# Nanobody recognition of nucleoside 2-deoxyribosyltransferase

The target is nucleoside 2-deoxyribosyltransferase from Bacillota.

Target sequence: MKKRKIYIAAPLFNEGERAFNERIDAILRDCGHETFLPQREGGCVADLPDMIEGMPKRKYLFKLDCAHMDWCDTLLFLFDGRVPDEGACFELGYCYARGKDCIGYKTDARSFIDGYDNVMLHGAPERVLHSEEELRDFFMAEDC

Starting nanobody, numbered sequentially along the chain: EVQLVESGGGLVQAGGSLRLSCVASGIKFDSDLEAWYRQPPGNERDWVATIVFDIRLYADSVKGRFTVSRDNAKNTLYLQMNSLEPEDTATYYCWDHDTDIWGQGTLVTVSS

Predicted complex (target, then binder):
């Protein structure tokens, strides 16, 4: 089995989105992969001191996320949510430029124009998966 | 001018150890994100290890054998490589995230 290191890039604006992200994370871990989920690993920004390691806390968190994007071999971009997340879009671009495997996950039937989301979001992932069955099949196909 | 200079590479037998150094000039390593990469002969560069603040991340192939560290007073990034295997043979590169500057590399050859 080739064990992946997966950065989960997703919206986290509300409880529904965060719960959805936790479910996706659990599926990937059940398939035997190691994951980084920013909502779990970064904690609540409001509870952090304003300055960490001599820098504003948001810059500190940005550098931590960058370290994990370097660490990962795979970025999983979750389209689903109220809107595509600005941070997740940045993370997709970063990982795409660094040659990581970029995979999309979309169950939301909404499209932007001509049956597609934004061209940058559809162009960067090598493949977009559309159900939990597809997700499991794709990530279990790399079994040991 | 920003420069990163790696050193400490060489020929070593399997099971041996090496310590690589990367000295920076024109920037300060401080708490910033720095990394080691390696390029095996005829292959693409692979990520090896990253240090940011007091957090250290490793590729699975080197976890438990390699240790990344930083000496801010000497503006130097280190990679301690233990229990070396022939598969570790590569040119090792130091990389600074903020400037996107690479060193010129130091060759490590692990003989069986």
């Amino acid at each position: 089995m080739k064990k992946r290191k997966i950065y989960i890039a997703a919206p986290l604006f509300n409880e529904g989105e965060r719960a959805f992200n936790e479910r996706i994370d659990a599926i990937l871990r059940d398939c035997g992969h190691e994951t980084f989920l920013p909502q779990r690993e970064g904690g609540c920004v409001a509870d952090l001191p304003d300055m960490i390691e001599g820098m504003p806390k948001r810059k500190y968190l940005f550098k931590l996320d960058c370290a994990h994007m370097d660490w990962c071999d795979t970025l999983l971009f979750l389209f689903d949510g109220r809107v595509p997340d600005e941070g997740a879009c940045f993370e997709l671009g970063y990982c795409y430029a660094r040659g990581k495997d970029c995979i999309g996950y979309k169950t939301d039937a909404r499209s932007f124009i001509d049956g597609y989301d934004n061209v940058m979001l559809h162009g960067a992932p090598e493949r977009v998966l559309h159900s939990e069955e597809e997700l499991r099949d794709f990530f279990m196909a790399e079994d040991c | 001018e920003v420069q990163l200079v790696e050193s400490g590479g060489g020929l070593v037998q399997a099971g041996g150890s090496l310590r690589l150094s990367c000295v920076a000039s024109g920037i300060k390593f401080d708490s910033d994100l720095e990394a080691w990469y390696r390029q095996p002969p005829g292959n693409e560069r692979d990520w090896v290890a990253t240090i940011v603040f007091d957090i250290r991340l490793y590729a699975d192939s080197v976890k438990g054998r390699f240790t990344v560290s930083r000496d801010n007073a000497k503006n130097t990034l280190y990679l301690q490589m233990n229990s070396l295997e022939p598969e570790d043979t590569a040119t090792y590169y130091c990389w600074d995230h903020d400037t996107d500057i690479w060193g010129q590399g130091t060759l490590v050859t692990v003989s069986s």

All structures and outcomes here are computed predictions, untested by experiment.

## The binder loops along the K63 helix

The first substitution, V52L in the binder's CDR2, is predicted to be helpful. Valine rests against target A67, whereas leucine reaches K63 and L64 on the same helix. The longer side chain probably fits better against the hydrocarbon portions of these residues. Nearby, binder D32 comes to lie against K63 as binder F53 leaves it. This variant becomes the parent sequence, the basis for further comparison.

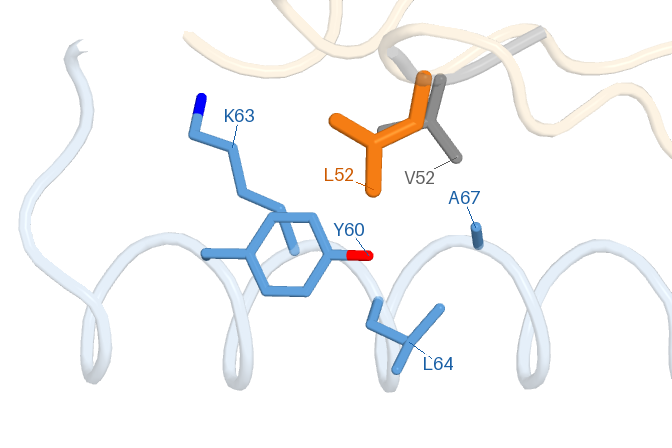
V52L with target Y60, K63, L64 and A67; close-ups show the old side chain in gray, the new one in orange and target residues in blue. Each close-up shows one of several predicted models, with close polar atoms joined by dashes; the text follows the consensus of the predictions, so the two can differ.

K28T+F53L+L57K is predicted to be harmful. Binder position 28, in CDR1, has no stable contact with either side chain. In CDR2, leucine 53 keeps target E53 and Y60 but gives up M55, and lysine 57 keeps H68 and W71 but gives up A67. Binder L33 also leaves target C66. Thinner nonpolar packing may explain the result, and the parent sequence stays.

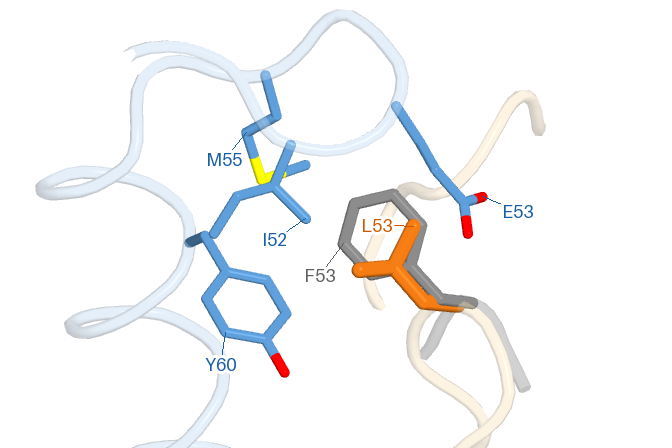
F53L with target I52, E53, M55 and Y60.

For S31E+D54S+I55W, the predicted effect is also harmful. Binder positions 31 and 54 stay clear of the target before and after. In CDR2, I55 only grazes target Y60 and L64, while tryptophan hydrogen-bonds to Y60 and lies against L64 and H68. These added contacts do not explain the decline, and the variant is dropped.

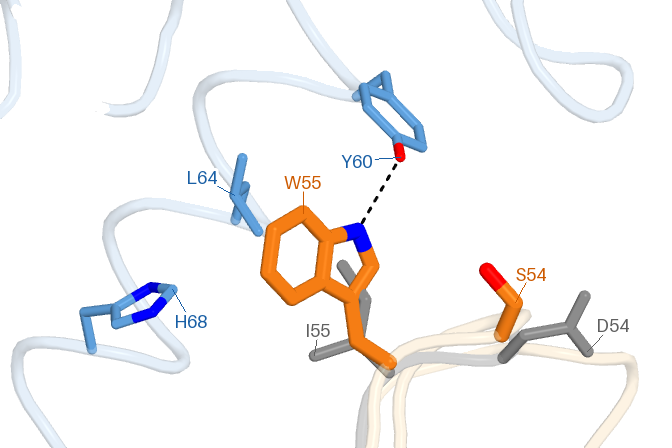
I55W and D54S with target Y60, L64 and H68.

## CDR1 and CDR3 beside target C66

L33I+I55W+H97S is predicted to be very harmful and is discarded. In the parent sequence, L33 of CDR1 covers target C66 and A67, H97 of CDR3 leans on F62 and C66, and I55 sits lightly by Y60 and L64. Reshaping both of these neighbours of C66 at once may disturb the fit, but the variant has no reliable modelled placement from which to tell.

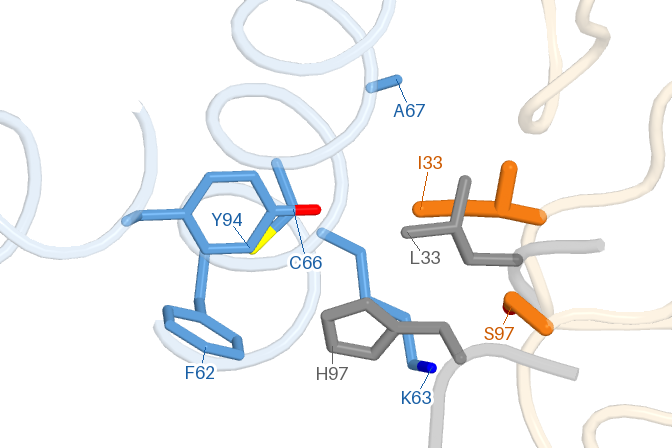
L33I and H97S with target F62, K63, C66, A67 and Y94.

A strongly harmful effect is likewise predicted for S31E+L33I+L57K. Binder S31 has no regular partner, but L33 and L57 both touch target A67, with L33 extending to C66 and L57 to H68 and W71. The variant cannot be positioned with confidence, so its new contacts are unknown. The parent sequence still carries only V52L.

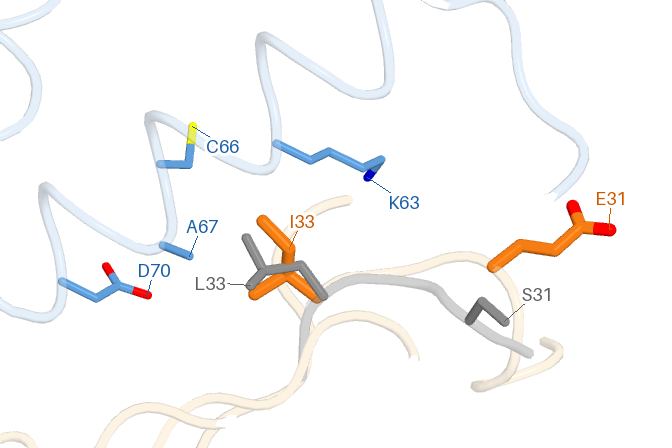
L33I and S31E with target K63, C66, A67 and D70.

## CDR2 and the target's E53 loop

The combination F53L+D54S+H97S is predicted to be helpful. Binder L53 retains the phenylalanine's contacts with target E53, M55 and Y60. Binder D54 has no lasting contact, whereas serine hydrogen-bonds to target E53, with a backbone bond as well. A small neutral hydroxyl plausibly suits this glutamate better than another negative charge.

In CDR3, S97 exchanges the histidine's packing against target F62 and C66 for a hydrogen bond to K63. Binder D32 adds a salt bridge to target K59 while packing less on K63, and binder L33 and I55 settle against K63 and Y60, respectively. Each substitution has already appeared in an unfavorable variant, so the gain belongs to the set, and all three enter the parent sequence.

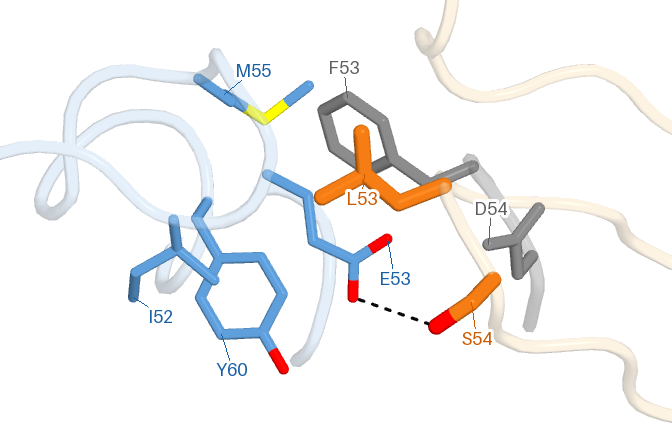
F53L and D54S with target I52, E53, M55 and Y60.

S31T+L53K+I55E is predicted to be severely harmful and is not kept. Binder S31 merely brushes target M55, but L53 lies against E53, M55 and Y60, and I55 also meets Y60. No dependable binding arrangement emerges. One possible reason is that charged side chains are costly to bury against methionine and an aromatic ring.

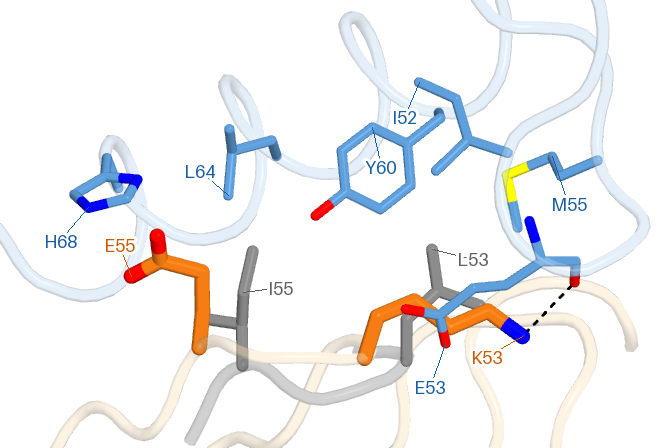
L53K and I55E with target I52, E53, M55, Y60, L64 and H68.

## The helix face from K59 to W71

On its own, L33I is predicted to be harmful. The binder's leucine touches target K63 and A67, and isoleucine keeps both while adding C66. The contacts do not account for the loss, a reminder that touching more residues need not mean fitting better. The parent sequence retains leucine.

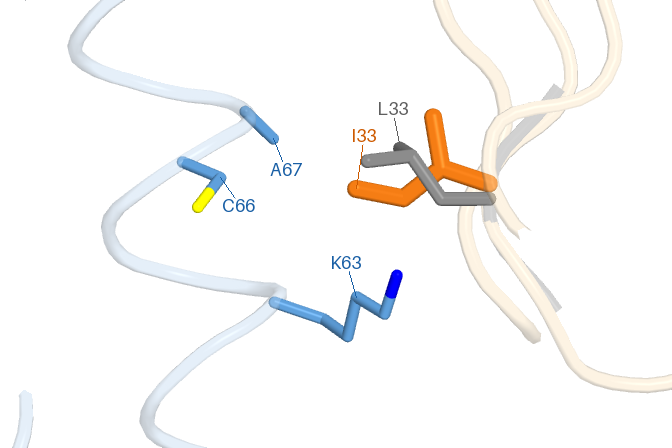
L33I with target K63, C66 and A67.

With L53V+L57K+D98Y, the prediction is markedly harmful. The substitutions shorten binder L53 beside target M55 and Y60, put a charge in place of L57 beside A67, H68 and W71, and remove the CDR3 aspartate that pairs with K63. Losing that salt bridge could matter, but no trustworthy complex is obtained to separate the effects. The variant is set aside.

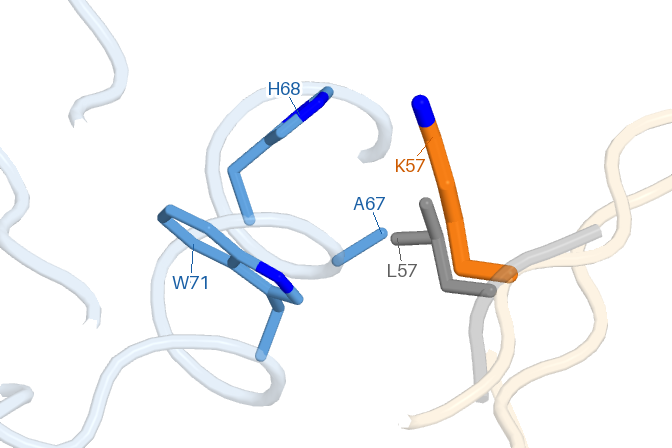
L57K with target A67, H68 and W71.

S31T+D32N+L53F is also predicted to be very harmful. Binder T31 only skims target M55 and K63, and F53 meets the same residues as leucine. Neutral N32 loses the aspartate's salt bridges to target K59 and K63, keeping just a faint contact with K63. Binder W95 gains packing against target R98, but the binder's S54–E53 hydrogen bonding and its L33–K63 and I55–Y60 contacts disappear. Leaving the lysines without a CDR1 acid is a plausible cause, and the parent sequence is unchanged.

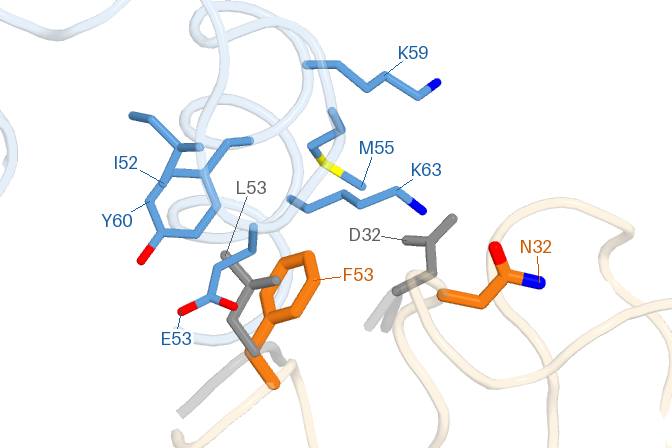
L53F and D32N with target I52, E53, M55, K59, Y60 and K63.

Together, L33I+I55W+L57K are predicted to be helpful. Binder I33 again adds target C66 to K63 and A67. Tryptophan 55 leaves Y60 to spread over L64, A67 and H68, while binder L52 takes up Y60. Lysine 57 gives up A67, keeps H68 and W71, and forms a salt bridge with E34 on a target strand. Binder Y37 hydrogen-bonds to the backbone of target D70 and binder W95 rests against that residue, although the D32–K59 and S97–K63 links from binder to target are lost.

The substitutions may complement one another, with tryptophan covering the alanine that lysine vacates. Since L33I alone is unfavorable and the other two also occur in unsuccessful variants, context appears important. All three join the parent sequence.

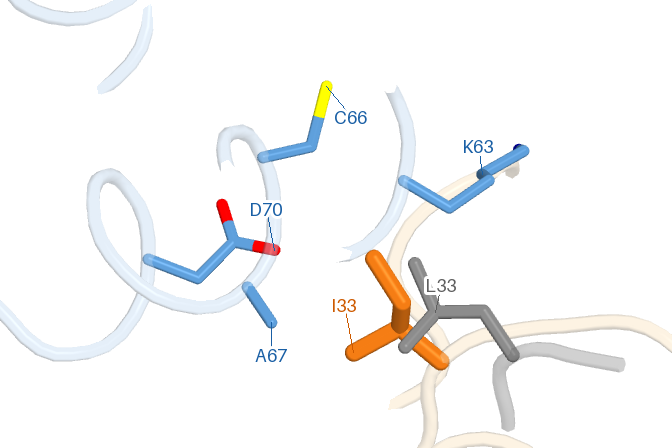
L33I with target K63, C66, A67 and D70.

## The charged residues around the nonpolar patch

D32Y+L53Y+D100N is predicted to be highly harmful. Binder Y32 replaces a salt bridge to target K63 with packing against M55 and K63 and a backbone hydrogen bond to K63. Binder Y53 loses target I52 but keeps E53, M55 and Y60, and N100 in CDR3 abandons the salt bridge to target R98. The nanobody shifts, pulling I33 away from the helix. New links, from binder E34 to target K63 and from binder Y37 to target D70 and R98, apparently fail to compensate, and the variant is rejected.

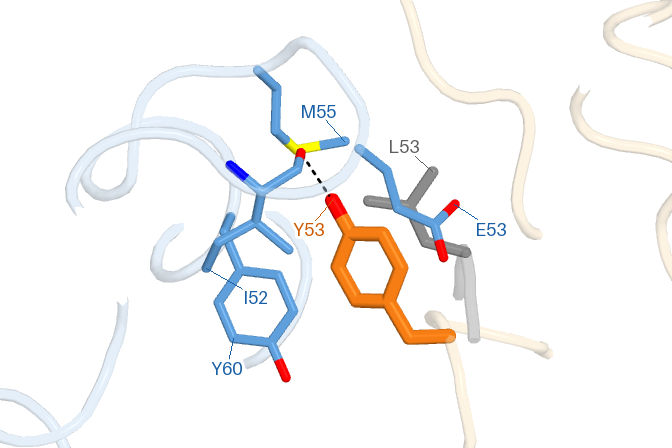
L53Y with target I52, E53, M55 and Y60.

The single substitution S54T is predicted to be harmful. The binder's threonine still hydrogen-bonds to target E53 and now presses against it, but the backbone hydrogen bond is gone. The extra methyl group probably hinders the close approach that serine allows, so serine stays.

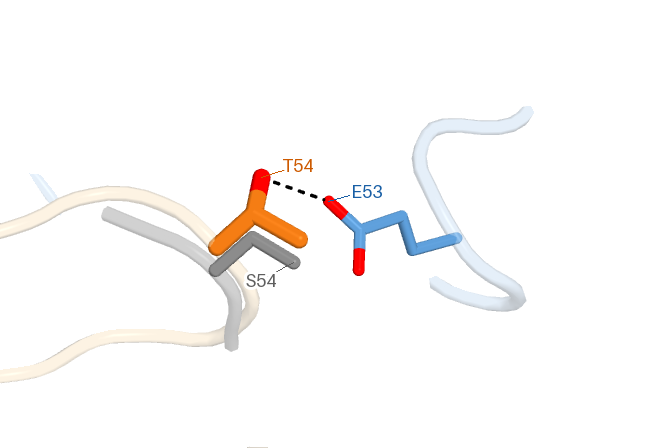
S54T with target E53.

For D32E+L53Y+S54R, the predicted outcome is very harmful. All three binder side chains grow: D32, which pairs with target K63; L53, which fits against I52, E53, M55 and Y60; and S54, which hydrogen-bonds to E53. Arginine might seem a natural partner for that glutamate, yet no credible placement is found. Crowding is a possible explanation, and the parent sequence stands.

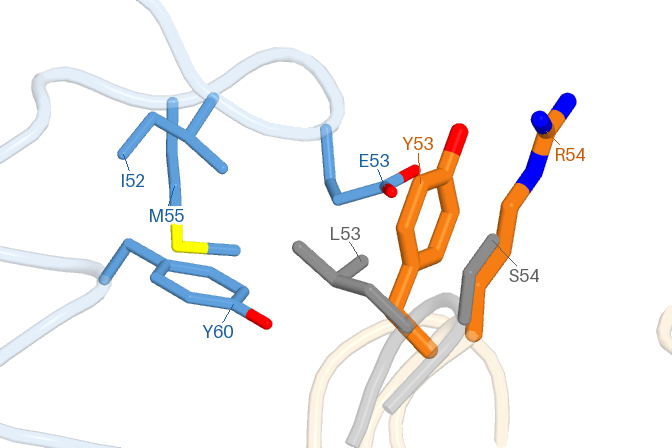
L53Y and S54R with target I52, E53, M55 and Y60.

F29I+S31E+E34M, all in CDR1, is predicted to be helpful. Binder positions 29 and 34 make no persistent target contact before or after. Where S31 only grazes target M55, glutamate lies against it, forms a salt bridge with K59 and makes a backbone hydrogen bond to K63. Meanwhile binder D32 loses its salt bridge to K63, Y37 its bond to target D70, and L53 its contact with target I52.

Glutamate seems to supply both reach and a complementary charge. However, S31E is never tested alone and gave no such benefit in earlier combinations, and the other substitutions may act through loop shape. This variant becomes the parent sequence.

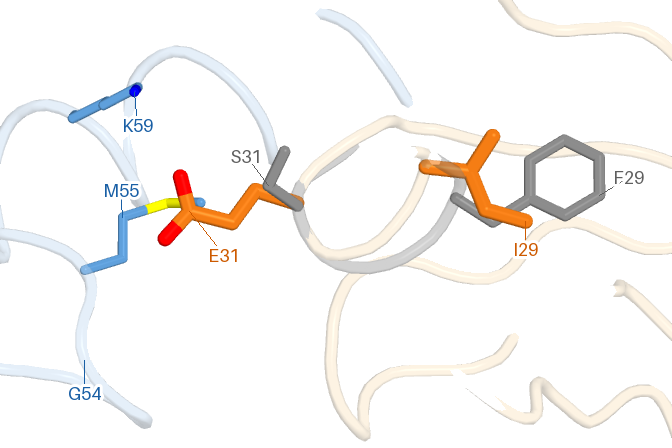
S31E and F29I with target G54, M55 and K59.

L52P+S54R+D98V is predicted to be strongly harmful and is not adopted. It removes the binder leucine lying against target Y60, K63 and L64, the serine bonded to E53, and the aspartate paired with K63. Proline may also distort CDR2. The binder's placement is too uncertain to assign responsibility.

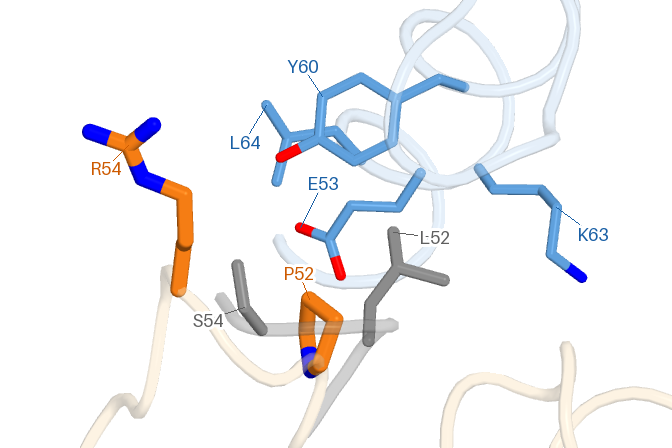
L52P and S54R, with the variant laid onto the parent sequence's pose, beside target E53, Y60, K63 and L64.

## What the target wants from a binder

The best design carries F29I+S31E+L33I+E34M+V52L+F53L+D54S+I55W+L57K+H97S. It is predicted to be far better than the starting nanobody, and its interface is modelled with confidence.

Final sequence: EVQLVESGGGLVQAGGSLRLSCVASGIKIDEDIMAWYRQPPGNERDWVATILLSWRKYADSVKGRFTVSRDNAKNTLYLQMNSLEPEDTATYYCWDSDTDIWGQGTLVTVSS

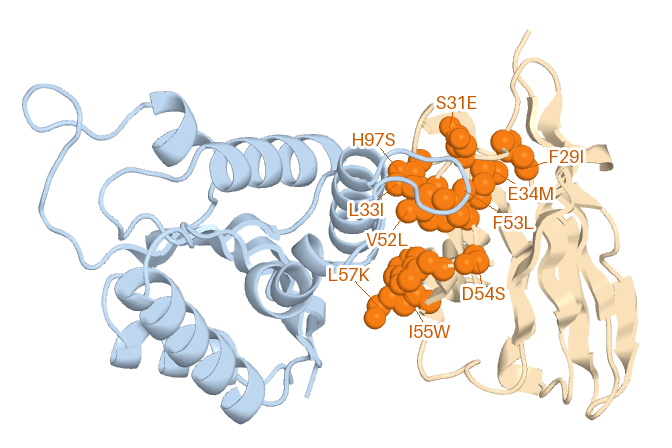
The whole final complex, with the target pale blue, the binder pale orange and side chains that differ from the start as orange spheres.

The predictions favor nonpolar coverage of the target helix from Y60 to W71, supplied by binder I33, L52, W55 and framework W47, with L53 extending to the loop at target M55. Leucine at binder position 52 has direct support from a single substitution, whereas I33, W55 and K57 are favored only as a set.

Around this patch, the predictions favor matched polar groups. Binder E31, D98 and D100 pair with target K59, K63 and R98, respectively, and binder K57 pairs with target E34, which also lies near the like charge of binder D60. Small hydroxyl side chains suit two sites: binder S54 beside target E53, and binder S97, which in the final complex hydrogen-bonds to target D70, Y94 and R98. Binder W95 packs against the same D70 and R98.

The predictions argue against anything bulkier than serine at binder position 54. With less certainty, because the substitutions come in groups, they also disfavor charges at positions 53 and 55, proline at 52, and removal of the acids at 32, 98 and 100.